Q: What surface does this antibody Fv cover on its target, a BrnT family toxin from an Acidobacteriota bacterium?

Target: MKDVVWNSLKNRSNNSKHGIFFEEASEVFFDLLSLTVTDDKHSWEEKRFITIEETSHGKLIVVFHLETESEIRIFSARKPTKSERLNYEER

Starting design: VH: QVQLTESGPGLVAPSQSLSITCTVSGFSLTRNEVHWVRQPPGKGLEWLVVIDDEDDKLYNSALKSRLSISKDNSKSQVFLKMNSLQTDDTAMYYCAREIGSLYWGQGTTLTVSS VL: DIELTQSPATLSVTPGDSVSLSCRASQSISFGVHWYQQKSHESPRLLIKYASRLASGIPSRFSGSGSGTDFTLSINSVETEDFGMYFCQQHHGFSLTFGGGTKLEIK

Modelled complex:
């Protein structure tokens, strides 16, 4: 089970810029906590990911994050583009 | 075990400068953020400044002209400097790690008196 | 800056009483306030995170509630080790701010 973490100044800046706190963005990971980033364990292994999912209140957001063996680190979150929303809705 | 320990001069004359060090253990300054907060005797808590894992800083706007913060990641130390001390700068000074909320050091007392 | 107003300033109780401490914000606080306990001559200790989430190792007699601008810390059956100062803290704005505190004292 990976901890979800973030830089607090980036969190506040993200809210100022995009209207989204990382506390809200972290909700997209409640169902994804079983995923593993296994093949890169032998060295420093930070993989960048983009997750598009609904929050607990049904708001669709795009979350940018890194993953290590123990952590999911959020570094940006925003509203989807029209294209991203359409792709999610037609999935 | 996470620990934060503040150290400073204890007593300083007015108009002089303060330098306080926060020595941390149990976490890395390259992945964590540290705040300074002060508490005058018998009074509430006043946030001063934060330095994050990327060396970005944010200061309390009322005190910004007198404050600076820096760190040495290899020594696990965070440094607070405050210029132009006045008697009302007398307080307990804490450093704290932010992990969604604050985890506090033990504090160090500064007395500003002639 | 976001102002936090705590009330009452002092609360005198007998061990075994149940109490509620108020923290009111000048604007809505997304995800609620944090609550800290500070005993005499000690540094603050986290009690409640995000309005209602009990911190690790904190007794279940402590609980938090509230949203928006109004938050409450409750202590069910106060114990002698609970006497001290209680502060709320907001993390919504860029600057952190704290309430003025509530002193919980014996009788």

A: Mainly N7 to R12 and a patch at F21, E23 and E24. Target residues are unprefixed, H: and L: mark the heavy and light chains, and numbering is sequential along each. All structures and outcomes are computed, with no experimental confirmation.

Q: The first trial is H:D56->S + H:L58->F + H:G100->N. In CDR-H2, H:D56 grazes L9 and H:L58 packs against it; H:G100 in CDR-H3 has no steady contact. Upgrade or downgrade?

A: A predicted upgrade, making this the current lead. H:N100 packs on W6 and neighbouring H:I99 on V5, while H:S56 and H:F58 only brush L9. A side chain where glycine had none plausibly extends the interface.

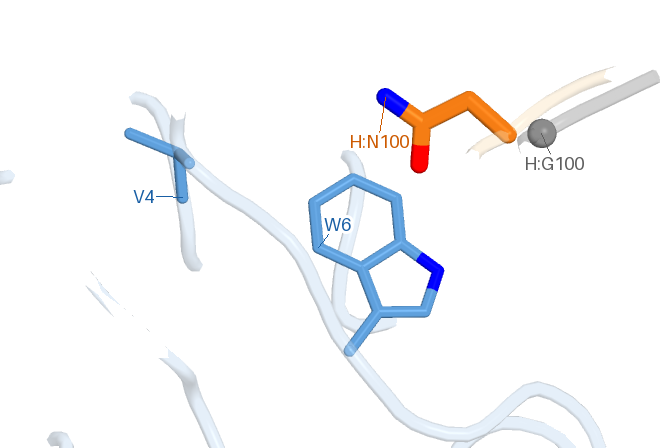
H:G100->N near V4 and W6, with old side chains gray, new ones orange and target residues blue. Throughout, dashed lines are the polar contacts of just the one model drawn; the text follows the consensus of the predictions, so the two can differ.

Q: Tighter or looser after H:R31->H + H:E33->D + L:F31->L + L:G93->Y? In CDR-H1, H:R31 salt-bridges E46 and H:E33 hydrogen-bonds S8. L:F31 in CDR-L1 covers F21, E23 and E24; L:G93 in CDR-L3 bonds R12 through backbone.

A: Much looser, as modelled. H:H31 loses the bridge, the shorter H:D33 bonds N7 instead, L:L31 loses contact and L:Y93 merely skims F21. Any of these could contribute.

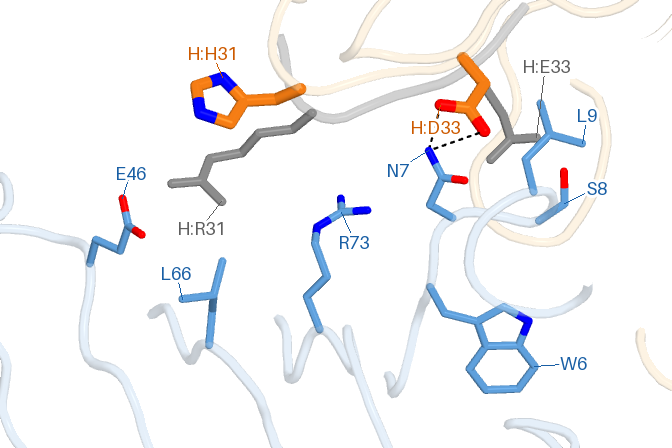
H:E33->D and H:R31->H near N7, S8, E46 and R73.

Q: Neither H:N32 nor L:L96 has a steady contact. True or false: H:N32->D + L:L96->Y would cost binding.

A: False; predicted binding improves, and this becomes the current lead. H:D32 salt-bridges R73 and L:Y96 hydrogen-bonds S8. Both idle positions gain polar partners, so both may help.

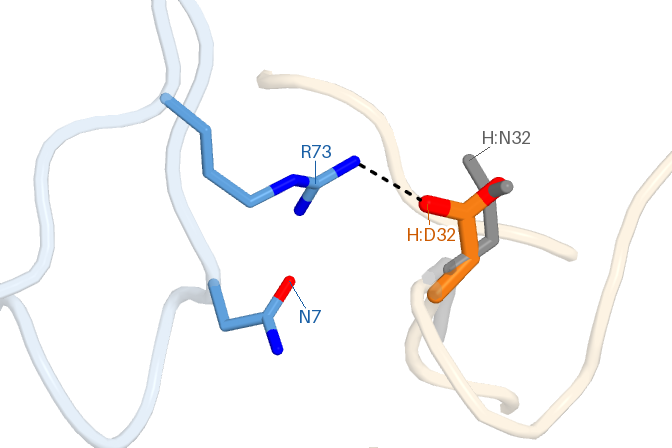
H:N32->D near N7 and R73.

Q: Quick check on H:R31->F + H:V50->L + L:F31->Q + L:H92->I. H:R31 makes backbone bonds with N7 and R73, H:V50 packs on L9, and L:F31 and L:H92 on F21. Gain, loss or wash?

A: A large predicted loss. H:L50 and L:I92 still pack, but H:F31 drops N7 and L:Q31 has no steady partner. Uncovering the aromatic F21 is one likely cost.

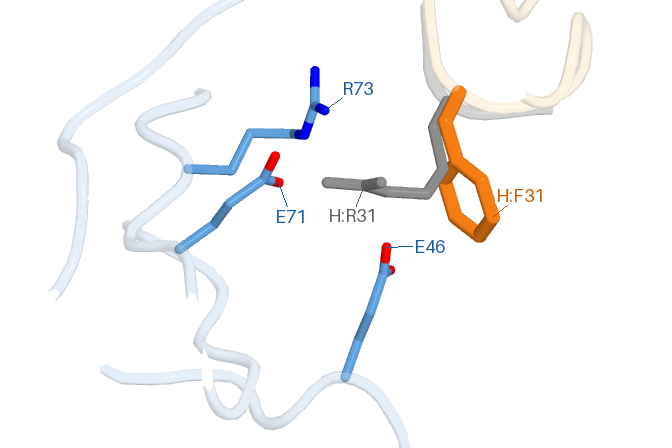
H:R31->F near E46, E71 and R73.

Q: H:E54 salt-bridges K10, and L:H91 makes a backbone bond with R12. Is H:E54->R + L:H91->L an upgrade or a downgrade?

A: A predicted downgrade. H:R54 puts positive charge beside K10, which also loses its bridge to H:D52, and L:L91 lets go of R12. Repulsion probably contributes.

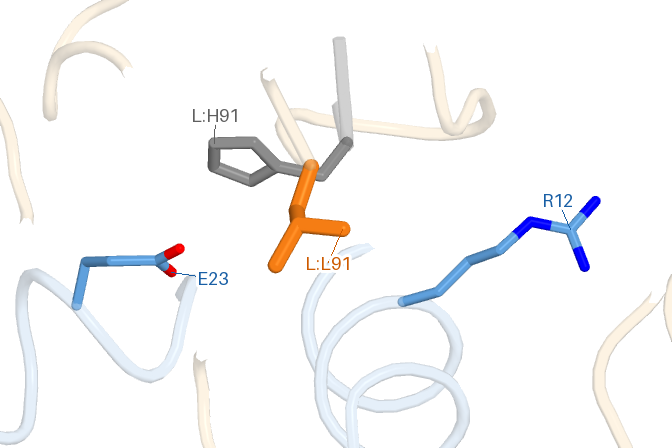
L:H91->L near R12 and E23.

Q: Tighter or looser after H:E33->S + H:S56->D + H:I99->Y? H:E33 bonds S8 and L9, H:S56 grazes L9, and H:I99 rests on V5.

A: Far looser in the prediction, with no reliable placement on the target. Tyrosine may be too bulky beside V5, but there are no dependable contacts to confirm it.

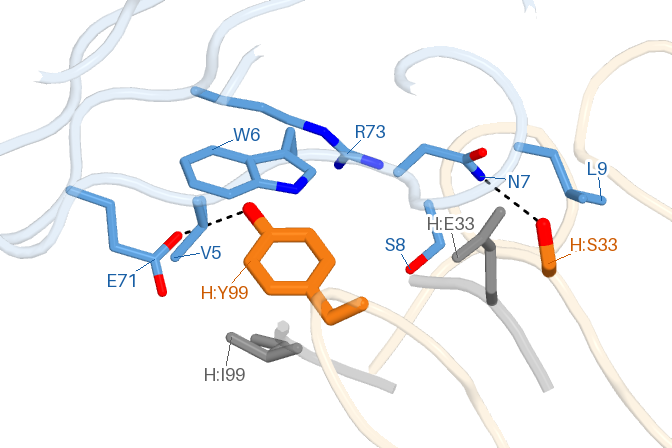
H:I99->Y and H:E33->S near V5, N7, S8 and L9.

Q: H:D53 holds N7 and K10, H:N100 bonds the V4 and W6 backbone, L:F31 covers F21, and L:F94 packs on L9 and R12. True or false: H:D53->Y + H:N100->D + L:F31->Y + L:F94->H would cost binding.

A: True, predicted binding falls sharply, and the pose is uncertain. Four contacting residues change together, so none can be singled out.

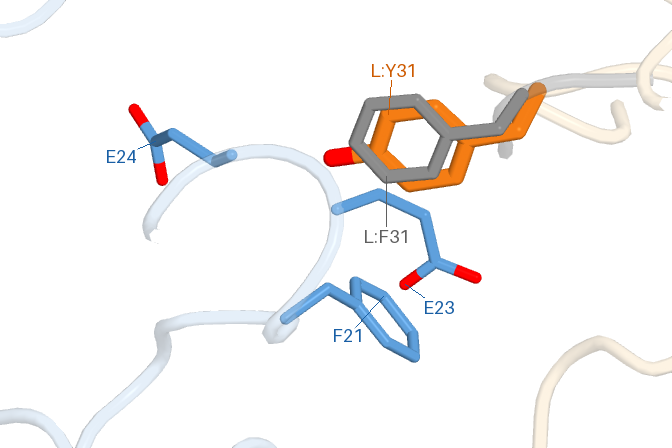
L:F31->Y near F21, E23 and E24, overlaid on the earlier design's pose.

Q: Gain, loss or wash for H:E33->S + H:S56->D + L:H91->D + L:Y96->L? H:E33 and L:Y96 bond S8, H:S56 skims L9, and L:H91 bonds R12.

A: A computed wash. H:S33 and L:L96 release S8, but H:E98 engages it further, and L:D91 salt-bridges R12, albeit near the like-charged E23. These may cancel. Since both heavy-chain substitutions are tolerated here, suspicion for the earlier drop shifts toward H:I99->Y.

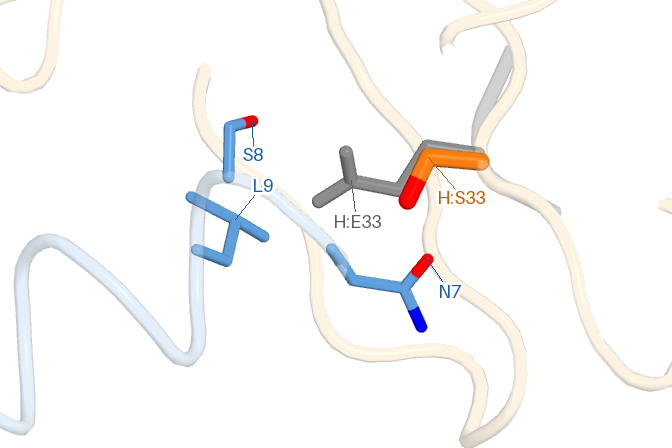
H:E33->S near N7, S8 and L9.

Q: H:F58 brushes L9, while L:F94 packs on L9 and R12. Is H:F58->V + L:F94->Y an upgrade or a downgrade?

A: Neither; a sideways move in the prediction, so the current lead stays. H:V58 packs on L9, while L:Y94 trades its packing for a backbone bond with R12. One side chain seemingly takes over L9 from the other.

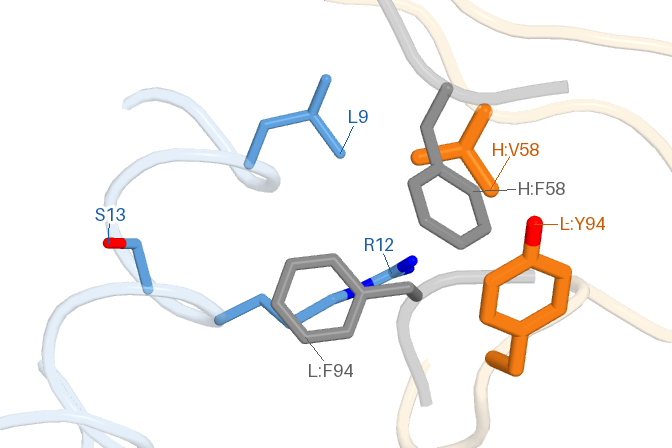
L:F94->Y and H:F58->V near L9, R12 and S13.

Q: Tighter or looser after H:E33->S + L:H91->F + L:H92->Y? H:E33 bonds S8 and L9, both histidines make backbone bonds with R12, and L:H92 packs on F21.

A: Looser, as modelled. L:Y92 packs on F21 and bonds E23, but H:S33 hardly reaches N7 and L:F91 only grazes S8 and R12. Like leucine, phenylalanine at L:91 loses the R12 bond, suggesting hydrophobic residues suit it poorly.

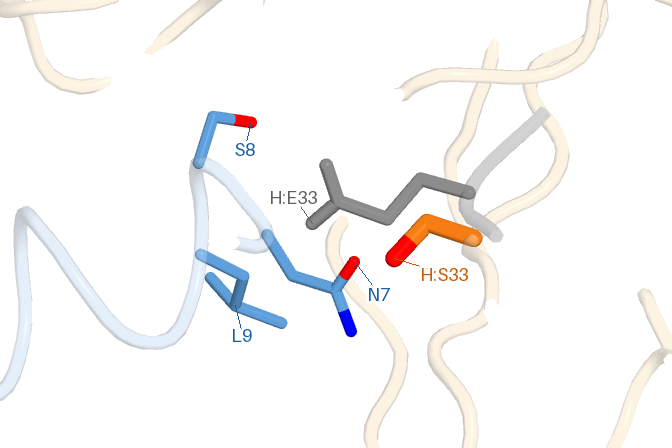
H:E33->S beside N7, S8 and L9.

Q: H:S56 skims L9, and L:Y50 in CDR-L2 packs on and bonds E23. True or false: H:S56->R + L:Y50->W would cost binding.

A: True, predicted binding weakens. L:W50 keeps E23 and adds W6, but H:R56 presses against K10, and the H:D52 bridge again disappears. Positive charge is the likelier problem.

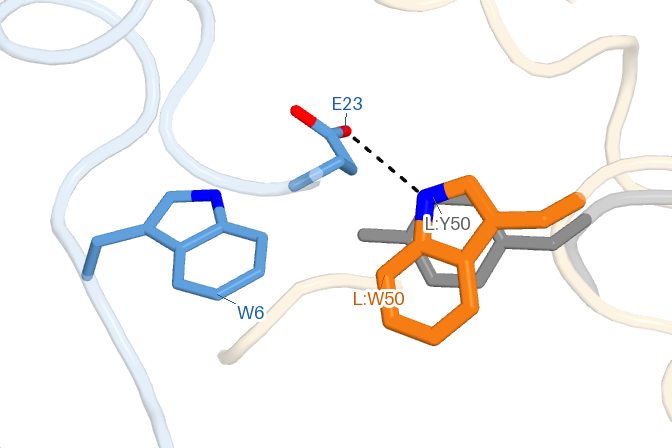
L:Y50->W near W6 and E23.

Q: Quick check on H:E33->D + H:S56->A + H:I99->E + L:F31->Y, whose present residues touch S8, L9, V5 and F21 respectively. Gain, loss or wash?

A: A heavy predicted loss, without a trustworthy pose. A charge against the hydrophobic V5 could be costly, as could a hydroxyl on the L:F31 ring, but both are conjecture.

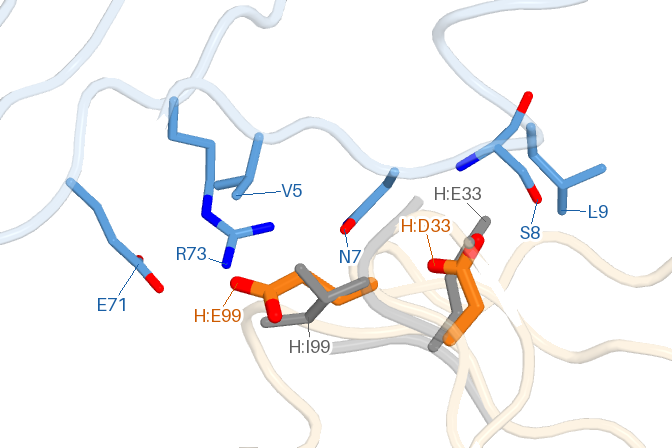
H:I99->E and H:E33->D near V5, N7 and S8, overlaid on the earlier design's pose.

Q: H:R31 bonds N7 and R73, H:D52 salt-bridges K10, L:F31 covers F21, and L:H91 bonds R12. Is H:R31->T + H:D52->H + L:F31->N + L:H91->G an upgrade or a downgrade?

A: A steep predicted downgrade, and the complex cannot be modelled confidently. Removing an acid beside K10 and a ring beside F21 might both hurt.

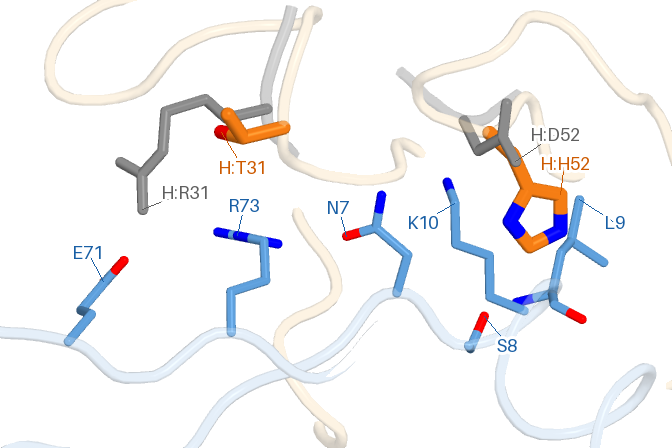
H:D52->H and H:R31->T near N7, K10 and R73, overlaid on the earlier design's pose.

Q: Tighter or looser after L:F31->K + L:Y50->Q + L:G93->K + L:Y96->E? The three rings touch F21, E23 and S8 respectively, and L:G93 grazes R12.

A: Much looser by prediction. Neither lysine finds a steady partner, while L:Q50 and L:E96 hardly reach E23 and S8. Flexible polar side chains apparently cannot replace the rings, even with acidic target residues nearby.

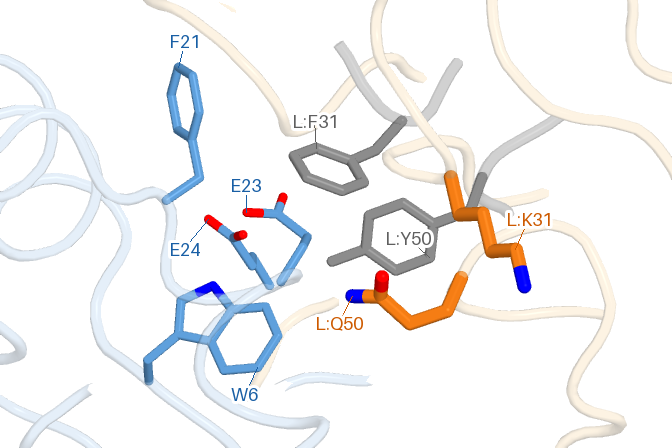
L:Y50->Q and L:F31->K near W6, F21, E23 and E24.

Q: H:V50 and L:F94 both pack on L9, the latter also on R12. True or false: H:V50->Y + L:F94->L would cost binding.

A: True, and the predicted loss is large. L:L94 keeps both contacts, but H:Y50 only brushes S8 and L9, and H:E33 and H:D52 lose their hold on L9. Tyrosine may not fit where valine does.

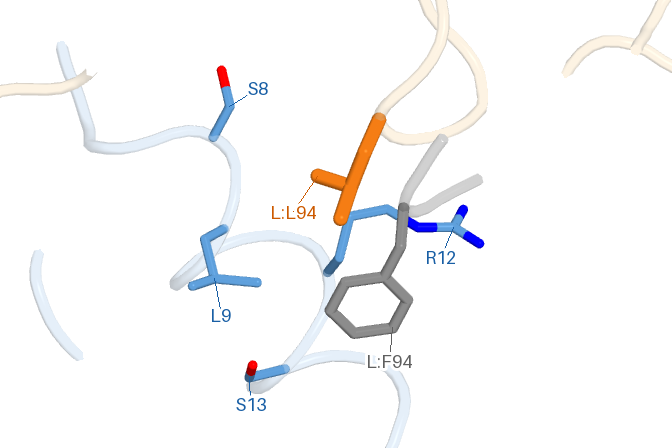
L:F94->L near S8, L9, R12 and S13.

Q: Gain, loss or wash for H:N100->G + L:F31->L + L:Y96->K? H:N100 bonds V4 and W6, L:F31 covers F21, and L:Y96 bonds S8.

A: A large computed loss, with no dependable pose. This removes two side chains introduced in earlier gains as well as the ring on F21, so the causes may add up.

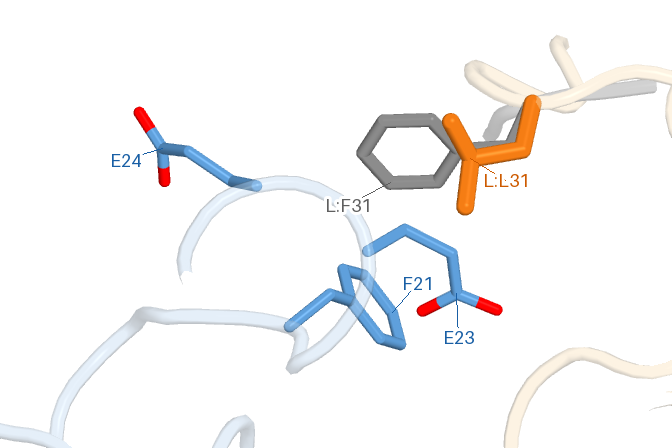
L:F31->L near F21, E23 and E24, overlaid on the earlier design's pose.

Q: H:E33 bonds S8 and L9, H:F58 skims L9, L:H91 bonds R12, and L:H92 touches R12 and F21. Is H:E33->S + H:F58->L + L:H91->E + L:H92->Y an upgrade or a downgrade?

A: A predicted upgrade, and it becomes the current lead. H:S33 bonds N7, H:L58 packs on L9, L:E91 keeps the backbone bond with R12 despite nearby E23, and L:Y92 packs on F21 and bonds E23. The weaker variant with H:S33 and L:Y92 differs only in having phenylalanine at H:58 and L:91, so one or both of those positions make the difference.

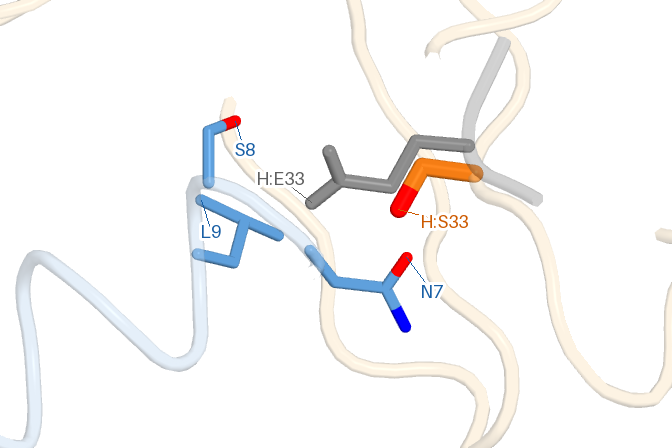
H:E33->S next to N7, S8 and L9.

Q: Which design is best overall?

A: That one, with a confidently modelled interface and far better predicted binding than the start. It carries H:N32->D + H:E33->S + H:D56->S + H:G100->N + L:H91->E + L:H92->Y + L:L96->Y, with H:58 back to leucine.

Final design: VH: QVQLTESGPGLVAPSQSLSITCTVSGFSLTRDSVHWVRQPPGKGLEWLVVIDDEDSKLYNSALKSRLSISKDNSKSQVFLKMNSLQTDDTAMYYCAREINSLYWGQGTTLTVSS VL: DIELTQSPATLSVTPGDSVSLSCRASQSISFGVHWYQQKSHESPRLLIKYASRLASGIPSRFSGSGSGTDFTLSINSVETEDFGMYFCQQEYGFSYTFGGGTKLEIK

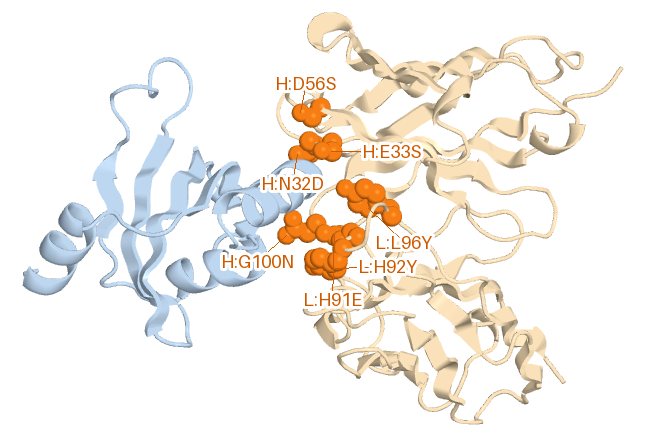
The final complex, target pale blue and binder pale orange, with side chains that differ from the start as orange spheres.

Q: What does this target want from a binder?

A: The predictions favor acids facing its positive charges: H:D32 at R73, and H:D52, H:D53 and H:E54 around K10. They favor aliphatic side chains on its hydrophobic spots, H:V50 and H:L58 on L9 and H:I99 on V5. Hydrogen bonds come from H:R31 and H:S33 to N7, H:E98 and L:Y96 to S8, H:N100 to the V4 and W6 backbone, and the CDR-L3 backbone to R12. The F21 and E23 patch suits the aromatic rings of L:F31, L:Y50 and L:Y92.

They disfavor arginine near K10, hydrophobic residues at L:91, larger residues at H:50, and replacing H:I99 or L:F31. Every variant lacking L:F31 fares far worse, even with tyrosine there. No substitution is tried alone, however, so each preference remains an inference.